# Side-chain changes in a minibinder against a winged helix-turn-helix regulator

The target was a winged helix-turn-helix transcriptional regulator from a Chloroflexota bacterium.

Target sequence: MALPGPGGNGPGEAMAKNAADSPQPGGPPEARIAVGDLVVDRDRFRVTVAHDPAPLTYMEFEALYVIAEARGRVVAYDRIAEALWGGADDDYRARLAVLVSRIRSKLGPAAQHVQNVRQVGYRLAFVPA

Starting binder sequence: SAATAERLISLFKSGLDEDVEEAFELVKYLTVDDLKGFYELYKNDIDAGEILKAAIVMKKAEQ

Modelled complex:
Amino acid sequence: MALPGPGGNGPGEAMAKNAADSPQPGGPPEARIAVGDLVVDRDRFRVTVAHDPAPLTYMEFEALYVIAEARGRVVAYDRIAEALWGGADDDYRARLAVLVSRIRSKLGPAAQHVQNVRQVGYRLAFVPA
Amino acid sequence: SAATAERLISLFKSGLDEDVEEAFELVKYLTVDDLKGFYELYKNDIDAGEILKAAIVMKKAEQ
Repeated sequence: MALPGPGGNGPGEAMAKNAADSPQPGGPPEARIAVGDLVVDRDRFRVTVAHDPAPLTYMEFEALYVIAEARGRVVAYDRIAEALWGGADDDYRARLAVLVSRIRSKLGPAAQHVQNVRQVGYRLAFVPA
Repeated sequence: SAATAERLISLFKSGLDEDVEEAFELVKYLTVDDLKGFYELYKNDIDAGEILKAAIVMKKAEQ
């Protein structure tokens, strides 16, 4: 399976630099994923919660996007690790849990949509308030 | 101890990679039973609970 990631060269080099406040709405629909008020925009390398930017790092964004692109399906822990780090070392599950903790801290109210399916993986799915 | 649990979780959550590595180093000196006890203390904190469960799995794989 081909991984379309940022090309393996410096995560912020081409994507985040000058597109942060594009004046033209309507980037490619398949590049934007919305779950409630959480929007993950691959093309702009931007996450918003209720229209407020969430300041994710590159790796945090990539992890959230890998989970989000499954459109509510569960992404297995080792599948996420493969996408992020090219493999699943013995400590990858703990490192992934730490990374998700950082993501949730930055998503505030939207953190509840990032769900751990115990012993399987993570999904991004709407949780009603 | 509860103080050790608090320190471990603080290291994991600090946002600094060096603190995460110190946390993994601390886990080497803890037993599975220690970590299970920490889990019971922190299971209402979803993030801490997930980190501790993952650490327990990792620790069991070493045995």

Every structure and outcome here was predicted by a model, and none was tested in the lab.

The first step put arginine in place of the binder's Glu50, a helix 4 residue that made a salt bridge with target Arg104, rested against Asn116 and hydrogen-bonded to Tyr122. Introducing the arginine sharply decreased predicted affinity. No reliable bound structure emerged, but the change probably turned an attraction to target Arg104 into a repulsion. The starting sequence remained the best design so far, and so the base for the next step.

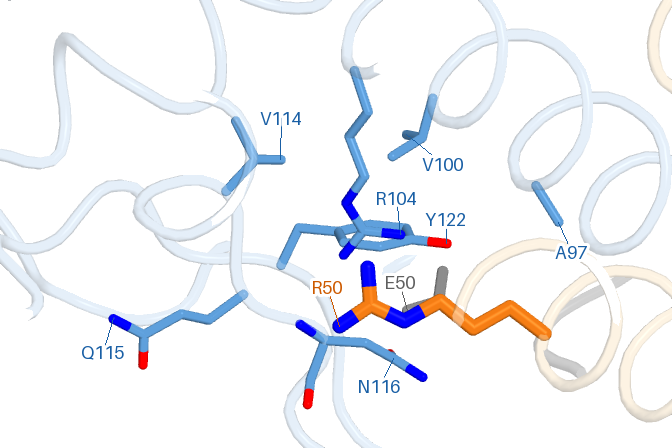
Arginine (orange, new) in place of Glu50 (gray, old), overlaid on the earlier pose, with target residues including Arg104, Asn116 and Tyr122 in blue. These views use one predicted model apiece and draw its polar contacts as dashes; some don't hold up in repeat predictions, and the text doesn't count them.

Next came serine in place of the binder's Phe24, whose ring reached from helix 2 to lie against target Ala94 and Arg95. The thing to know about this change is that it greatly weakened the modelled interaction. The binder could not be placed with confidence. Serine was presumably too small and polar to cover that stretch of target helix, and it was dropped.

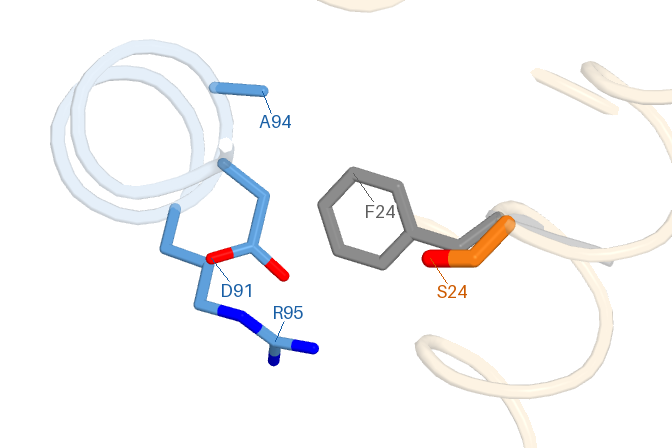
Serine in place of Phe24, overlaid on the earlier pose beside target Asp91, Ala94 and Arg95.

The third step again put arginine in place of the binder's Glu50, the partner of target Arg104, and added leucine in place of Ala55, which grazed target Ala94 from helix 4. Taken as a pair, the changes were predicted to leave the binder far less tightly bound, and were not kept. The pose was uncertain. Arginine alone had been enough for a large loss, so this said little about the leucine.

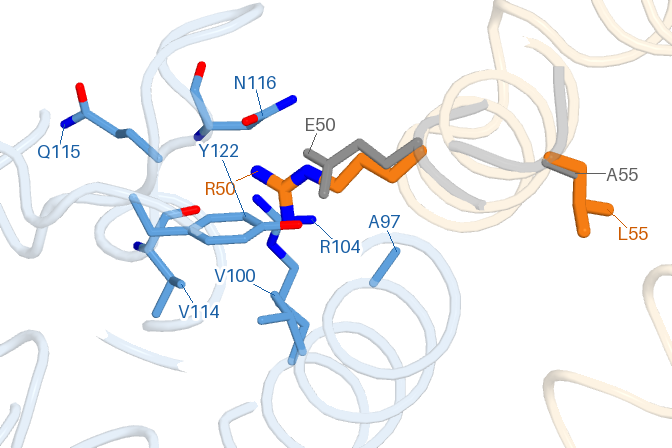
Arginine in place of Glu50 and leucine in place of Ala55, overlaid on the earlier pose with target Ala97, Arg104 and Tyr122.

Phenylalanine in place of the binder's Glu50 then brought an uncharged ring to the site facing target Arg104, Asn116 and Tyr122. All told, this variant was predicted to bind much more weakly, and had no dependable pose. Since a neutral replacement also fared badly, the acid's own salt bridge and hydrogen bond probably mattered. Glutamate stayed.

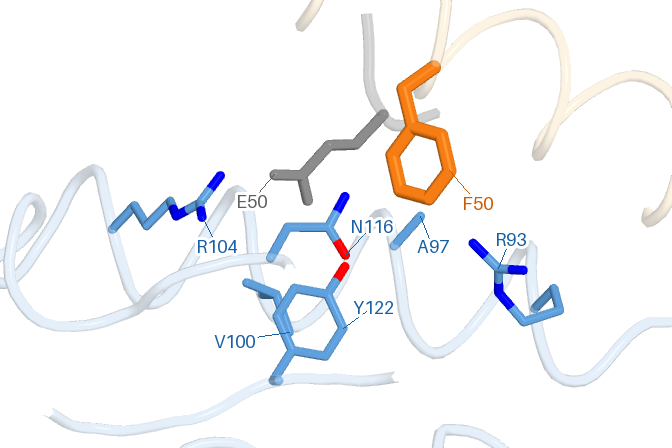
Phenylalanine in place of Glu50, with target Arg104, Asn116 and Tyr122.

The next change was methionine in place of the binder's Val20, on helix 2, which lightly touched target Arg95, Val98 and Arg102. Against the best design so far, methionine lost heavily on predicted binding and was discarded. There was no trustworthy structure to inspect, though the space may have been too tight for a longer side chain.

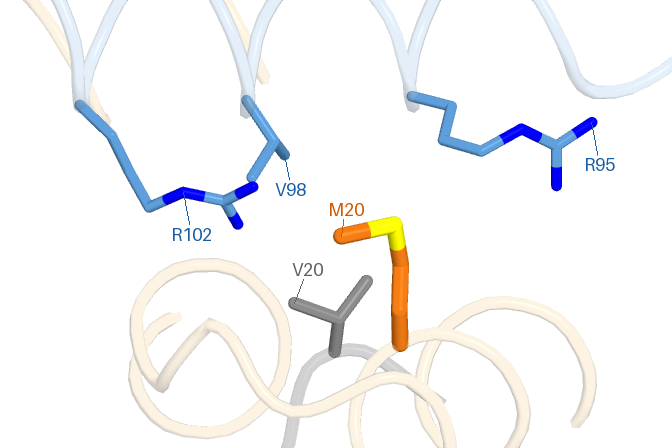
Methionine in place of Val20, with target Arg95, Val98 and Arg102.

In a binder loop, tyrosine went in place of Leu16, which just brushed target Arg102. Introducing it decreased computed affinity, so leucine stayed. The tyrosine made the same glancing contact. Elsewhere, binder Glu50 gained a hydrogen bond to target Asn116, while binder Asp47 stopped packing against target Arg104. These shifts did not clearly explain the loss.

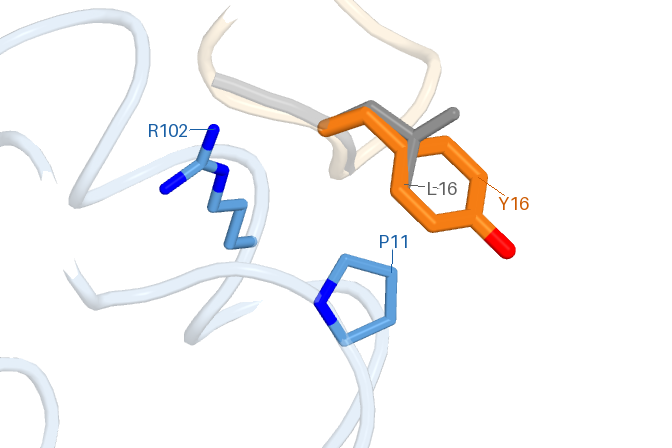
Tyrosine in place of Leu16, with the old binder overlaid on the new pose near target Pro11 and Arg102.

Glutamate in place of the binder's Phe24 removed the ring lying on target Ala94 and Arg95. The thing to know here is that the predicted interaction became far weaker, with no settled pose. An acid might have paired with target Arg95, but any such benefit apparently could not replace the ring's packing, and target Asp91 nearby may have repelled it. Phenylalanine stayed.

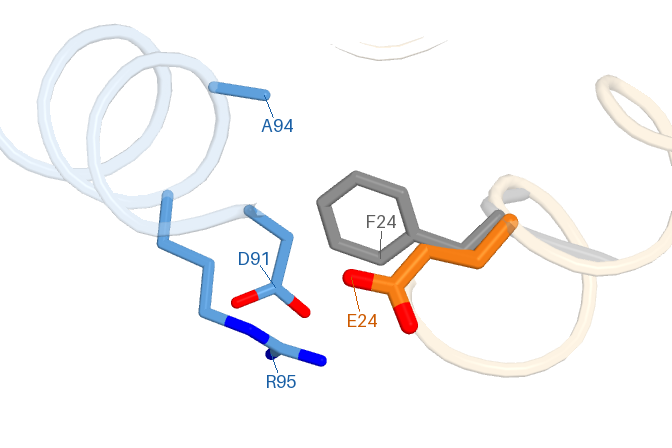
Glutamate in place of Phe24, overlaid on the earlier pose beside target Asp91, Ala94 and Arg95.

Two binder changes followed together: glutamate in place of Leu16, at the edge of target Arg102, and tyrosine in place of Phe24, over target Ala94 and Arg95. Taken as a whole, the variant was expected to bind far less tightly than the best design so far, and was set aside. Its placement was unreliable, and the loss could have come from the new charge, the added hydroxyl or both.

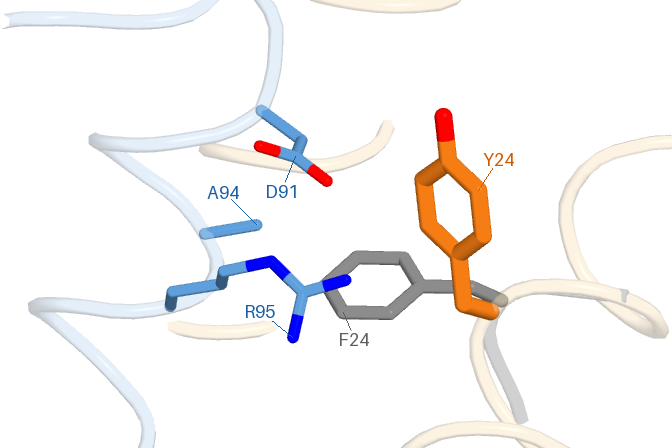
Tyrosine in place of Phe24, overlaid on the earlier pose beside target Asp91, Ala94 and Arg95.

On binder helix 4, glutamate went in place of Asp47, which sat against target Ser101 and Arg104 and formed a salt bridge with the latter. All told, the variant bound much more weakly in the model, which found no convincing pose. The charge was unchanged, suggesting that this site depended on aspartate's shorter reach. Aspartate was retained.

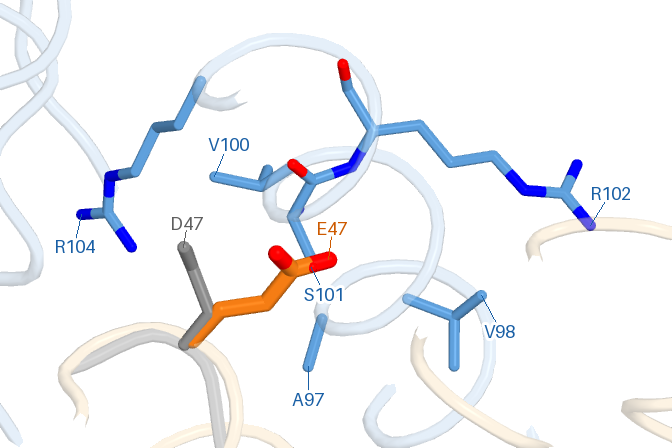
Glutamate in place of Asp47, overlaid on the earlier pose with target residues including Ser101 and Arg104.

The next step put glutamate in place of the binder's Lys53, on helix 4, whose positive charge lay close to that of target Arg118. Against the best design so far, glutamate won on predicted binding by a wide margin. It settled against Arg118 and formed a salt bridge, so the gain likely came from turning repulsion into attraction. Binder Phe24 and Met58 also picked up packing on target Asp91 and Ala94 respectively, while binder Asp47 lost its packing on target Arg104. This variant became the best design so far.

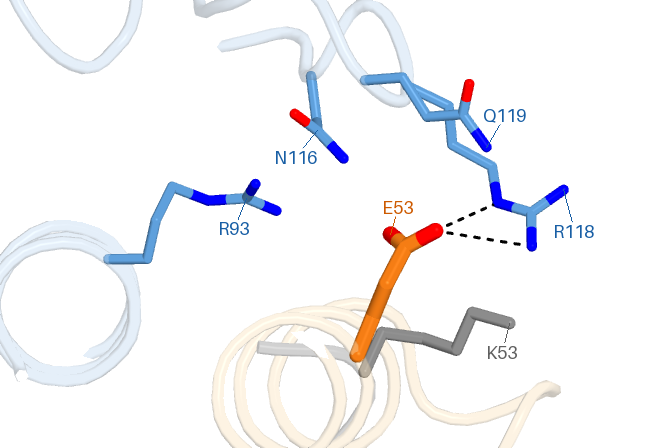
Glutamate in place of Lys53, with target Arg93, Asn116, Arg118 and Gln119.

That binder then received tyrosine in place of Ile46 and phenylalanine in place of Val57, helix 4 residues that skimmed target Arg104 and Arg93 respectively. Introducing the two rings greatly decreased predicted affinity, and neither was kept. The phenylalanine packed against target Arg93, while the tyrosine held no consistent target contact. The contacts did not reveal which change was responsible.

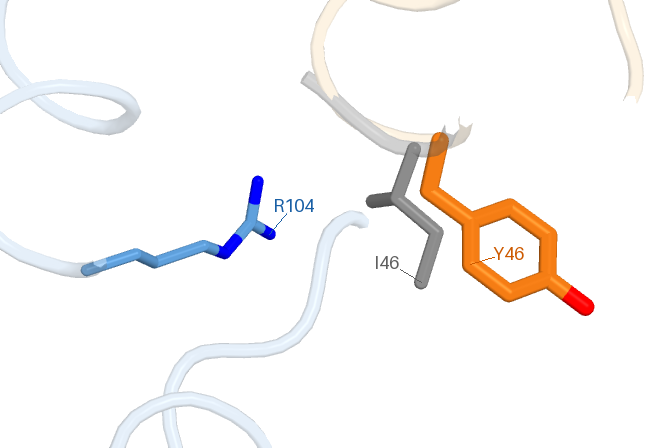
Tyrosine in place of Ile46, with target Arg104.

Another pair of binder changes put lysine in place of Leu16, which brushed target Arg102, and glutamine in place of Glu62, a helix 4 residue with no stable target contact. The thing to know about this pair is that it strengthened the modelled interaction, and both changes were carried forward. The lysine still only brushed Arg102, while the glutamine lightly touched target Asp90 and Asp91. Removing a negative charge near those acids may have helped, but neither change was tried alone.

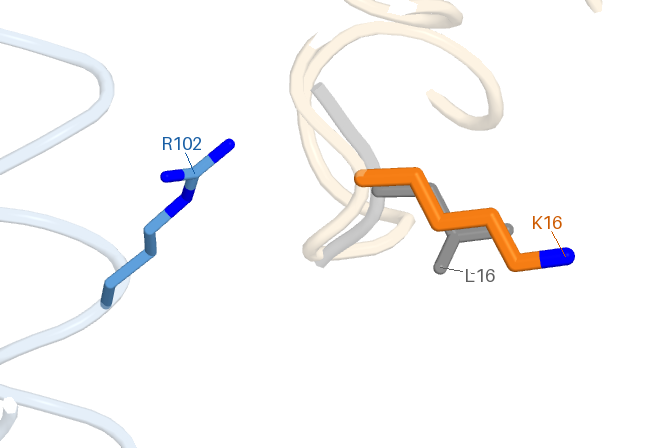
Lysine in place of Leu16, with target Arg102.

Leucine in place of the binder's Ala55, which grazed target Ala94, now returned by itself. Taken alone, it was predicted to give tighter binding than the best design so far. The leucine packed against Ala94, probably filling space that alanine had left open. Binder Glu50 gained packing on target Tyr122 and binder Glu53 a salt bridge with target Arg93, though binder Met58 no longer packed on that arginine. Leucine was kept, and its earlier poor showing probably reflected the accompanying change at position 50.

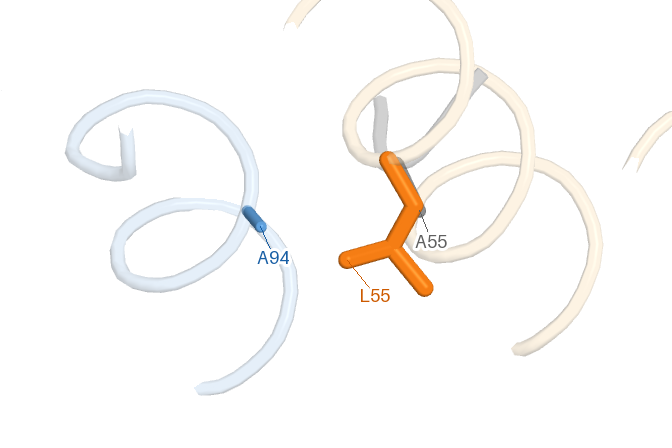
Leucine in place of Ala55, with target Ala94.

Histidine then went in place of the binder's Phe24, which by now covered target Asp91, Ala94 and Arg95. All told, the variant was computed to bind far more weakly and was dropped. Histidine packed only on Asp91, and salt bridges vanished from binder Asp17, Glu21 and Glu53 to target Arg102, Arg95 and Arg93 respectively. The smaller, more polar ring seemed unable to keep helix 2 seated.

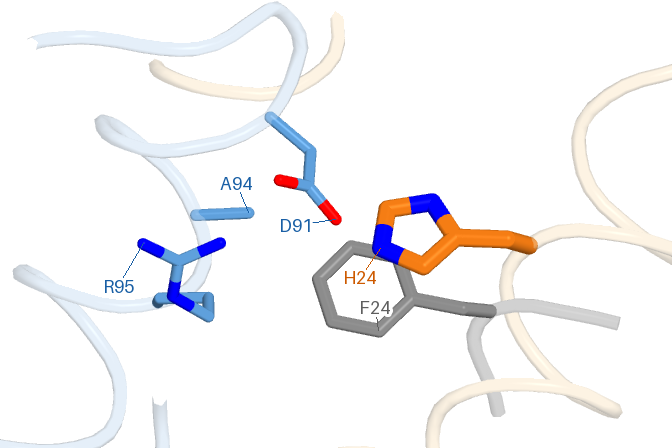
Histidine in place of Phe24, with target Asp91, Ala94 and Arg95.

The following step combined tyrosine in place of the binder's Glu21, the salt-bridge partner of target Arg95, with tryptophan in place of Phe24, over target Asp91, Ala94 and Arg95. Against the best design so far, the pair lost badly on predicted binding and was discarded. Tryptophan retained the old ring's contacts, but tyrosine found no lasting partner, and binder Asp17 lost its bridge to target Arg102. The missing salt bridges were a plausible cause, though tryptophan's bulk could also have contributed.

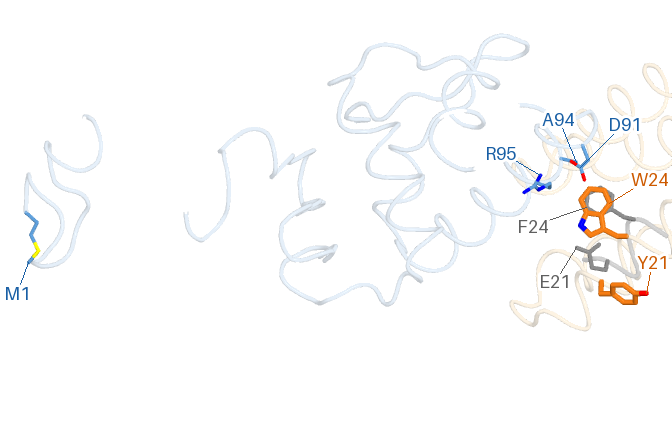
Tryptophan in place of Phe24 and tyrosine in place of Glu21, with target Met1, Asp91, Ala94 and Arg95.

Phenylalanine in place of the binder's Val20 revisited the light contact with target Arg95, Val98 and Arg102. Introducing it steeply decreased modelled affinity, so valine stayed. The ring pressed against Arg95 and Val98, but binder Phe24 lost its packing on target Arg95 and binder Glu53 its bridge to target Arg93. As with methionine, the extra bulk may have crowded out more useful contacts.

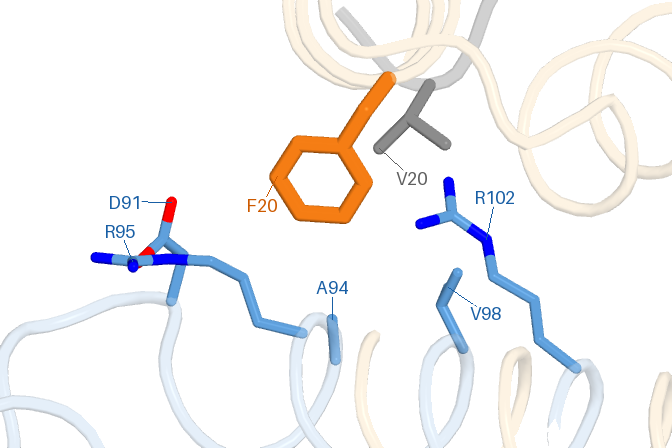
Phenylalanine in place of Val20, with target residues including Arg95, Val98 and Arg102.

Next was glutamate in place of the binder's Met58, which lay against target Asp90 and Asp91 from helix 4. The thing to know about this change is that it left the predicted interaction about as strong as before. Glutamate packed on target Asp90, Asp91 and Arg93 and hydrogen-bonded to the backbone of Tyr92, Arg93 and Ala94. However, its charge sat near that of Asp91, and binder Glu53 lost its bridge to target Arg93. Gains and costs probably cancelled, and methionine was retained.

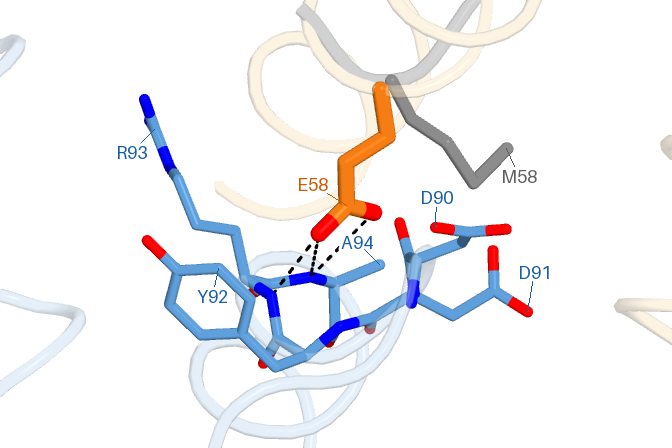
Glutamate in place of Met58, with target Asp90, Asp91, Tyr92, Arg93 and Ala94.

On binder helix 1, asparagine went in place of Phe12, which leaned on target Val98. Taken alone, this variant was expected to bind less tightly than the best design so far, and was not kept. Asparagine still met Val98, but binder Glu50 lost its packing on target Tyr122 and binder Glu53 its bridge to target Arg93. A small polar amide was likely a poorer match for valine than a hydrophobic ring.

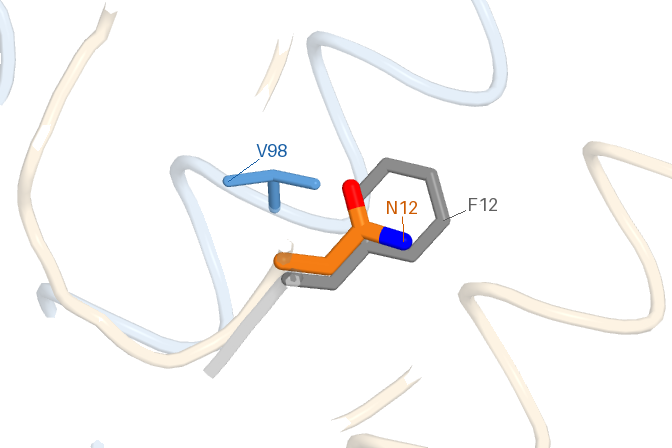
Asparagine in place of Phe12, with target Val98.

The best design overall carried lysine in place of Leu16, glutamate in place of Lys53, leucine in place of Ala55 and glutamine in place of Glu62. It was predicted to bind far better than the starting design, with a confidently modelled interface.

Final binder sequence: SAATAERLISLFKSGKDEDVEEAFELVKYLTVDDLKGFYELYKNDIDAGEILEALIVMKKAQQ

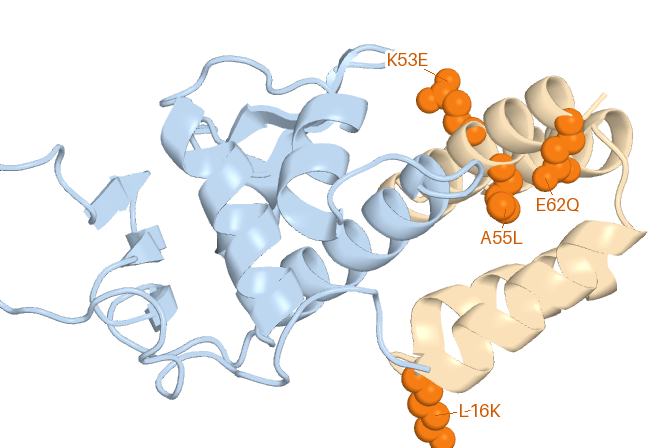
The whole final complex, with the target in pale blue, the binder in pale orange and the side chains that differ from the start as orange spheres.

For this target, the predictions favored a binder that met its arginines with acids. On helix 4, that meant Asp47 and Glu50 facing target Arg104, and Glu53 facing target Arg118 and Arg93. On helix 2, binder Asp17 and Glu21 paired with target Arg102 and Arg95, though neither was changed in isolation. The predictions also favored hydrophobic cover for the target helix around Ala94 and Val98: phenylalanine at binder positions 12 and 24 and leucine at 55, alongside the unvaried Ile51 and Ala54. Binder position 58 accepted methionine or glutamate about equally, while Lys16 and Gln62 were supported only as a pair.

The predictions argued against positive charge at binder positions 50 and 53, a neutral ring at 50, a longer acid at 47, and smaller polar residues at 12 and 24. They also disfavored extra bulk at 20, tyrosine at 16, and the paired aromatic changes at 46 and 57 or at 21 and 24. Where a binder residue touched the target only lightly, a bulkier hydrophobic side chain improved predicted binding only at position 55.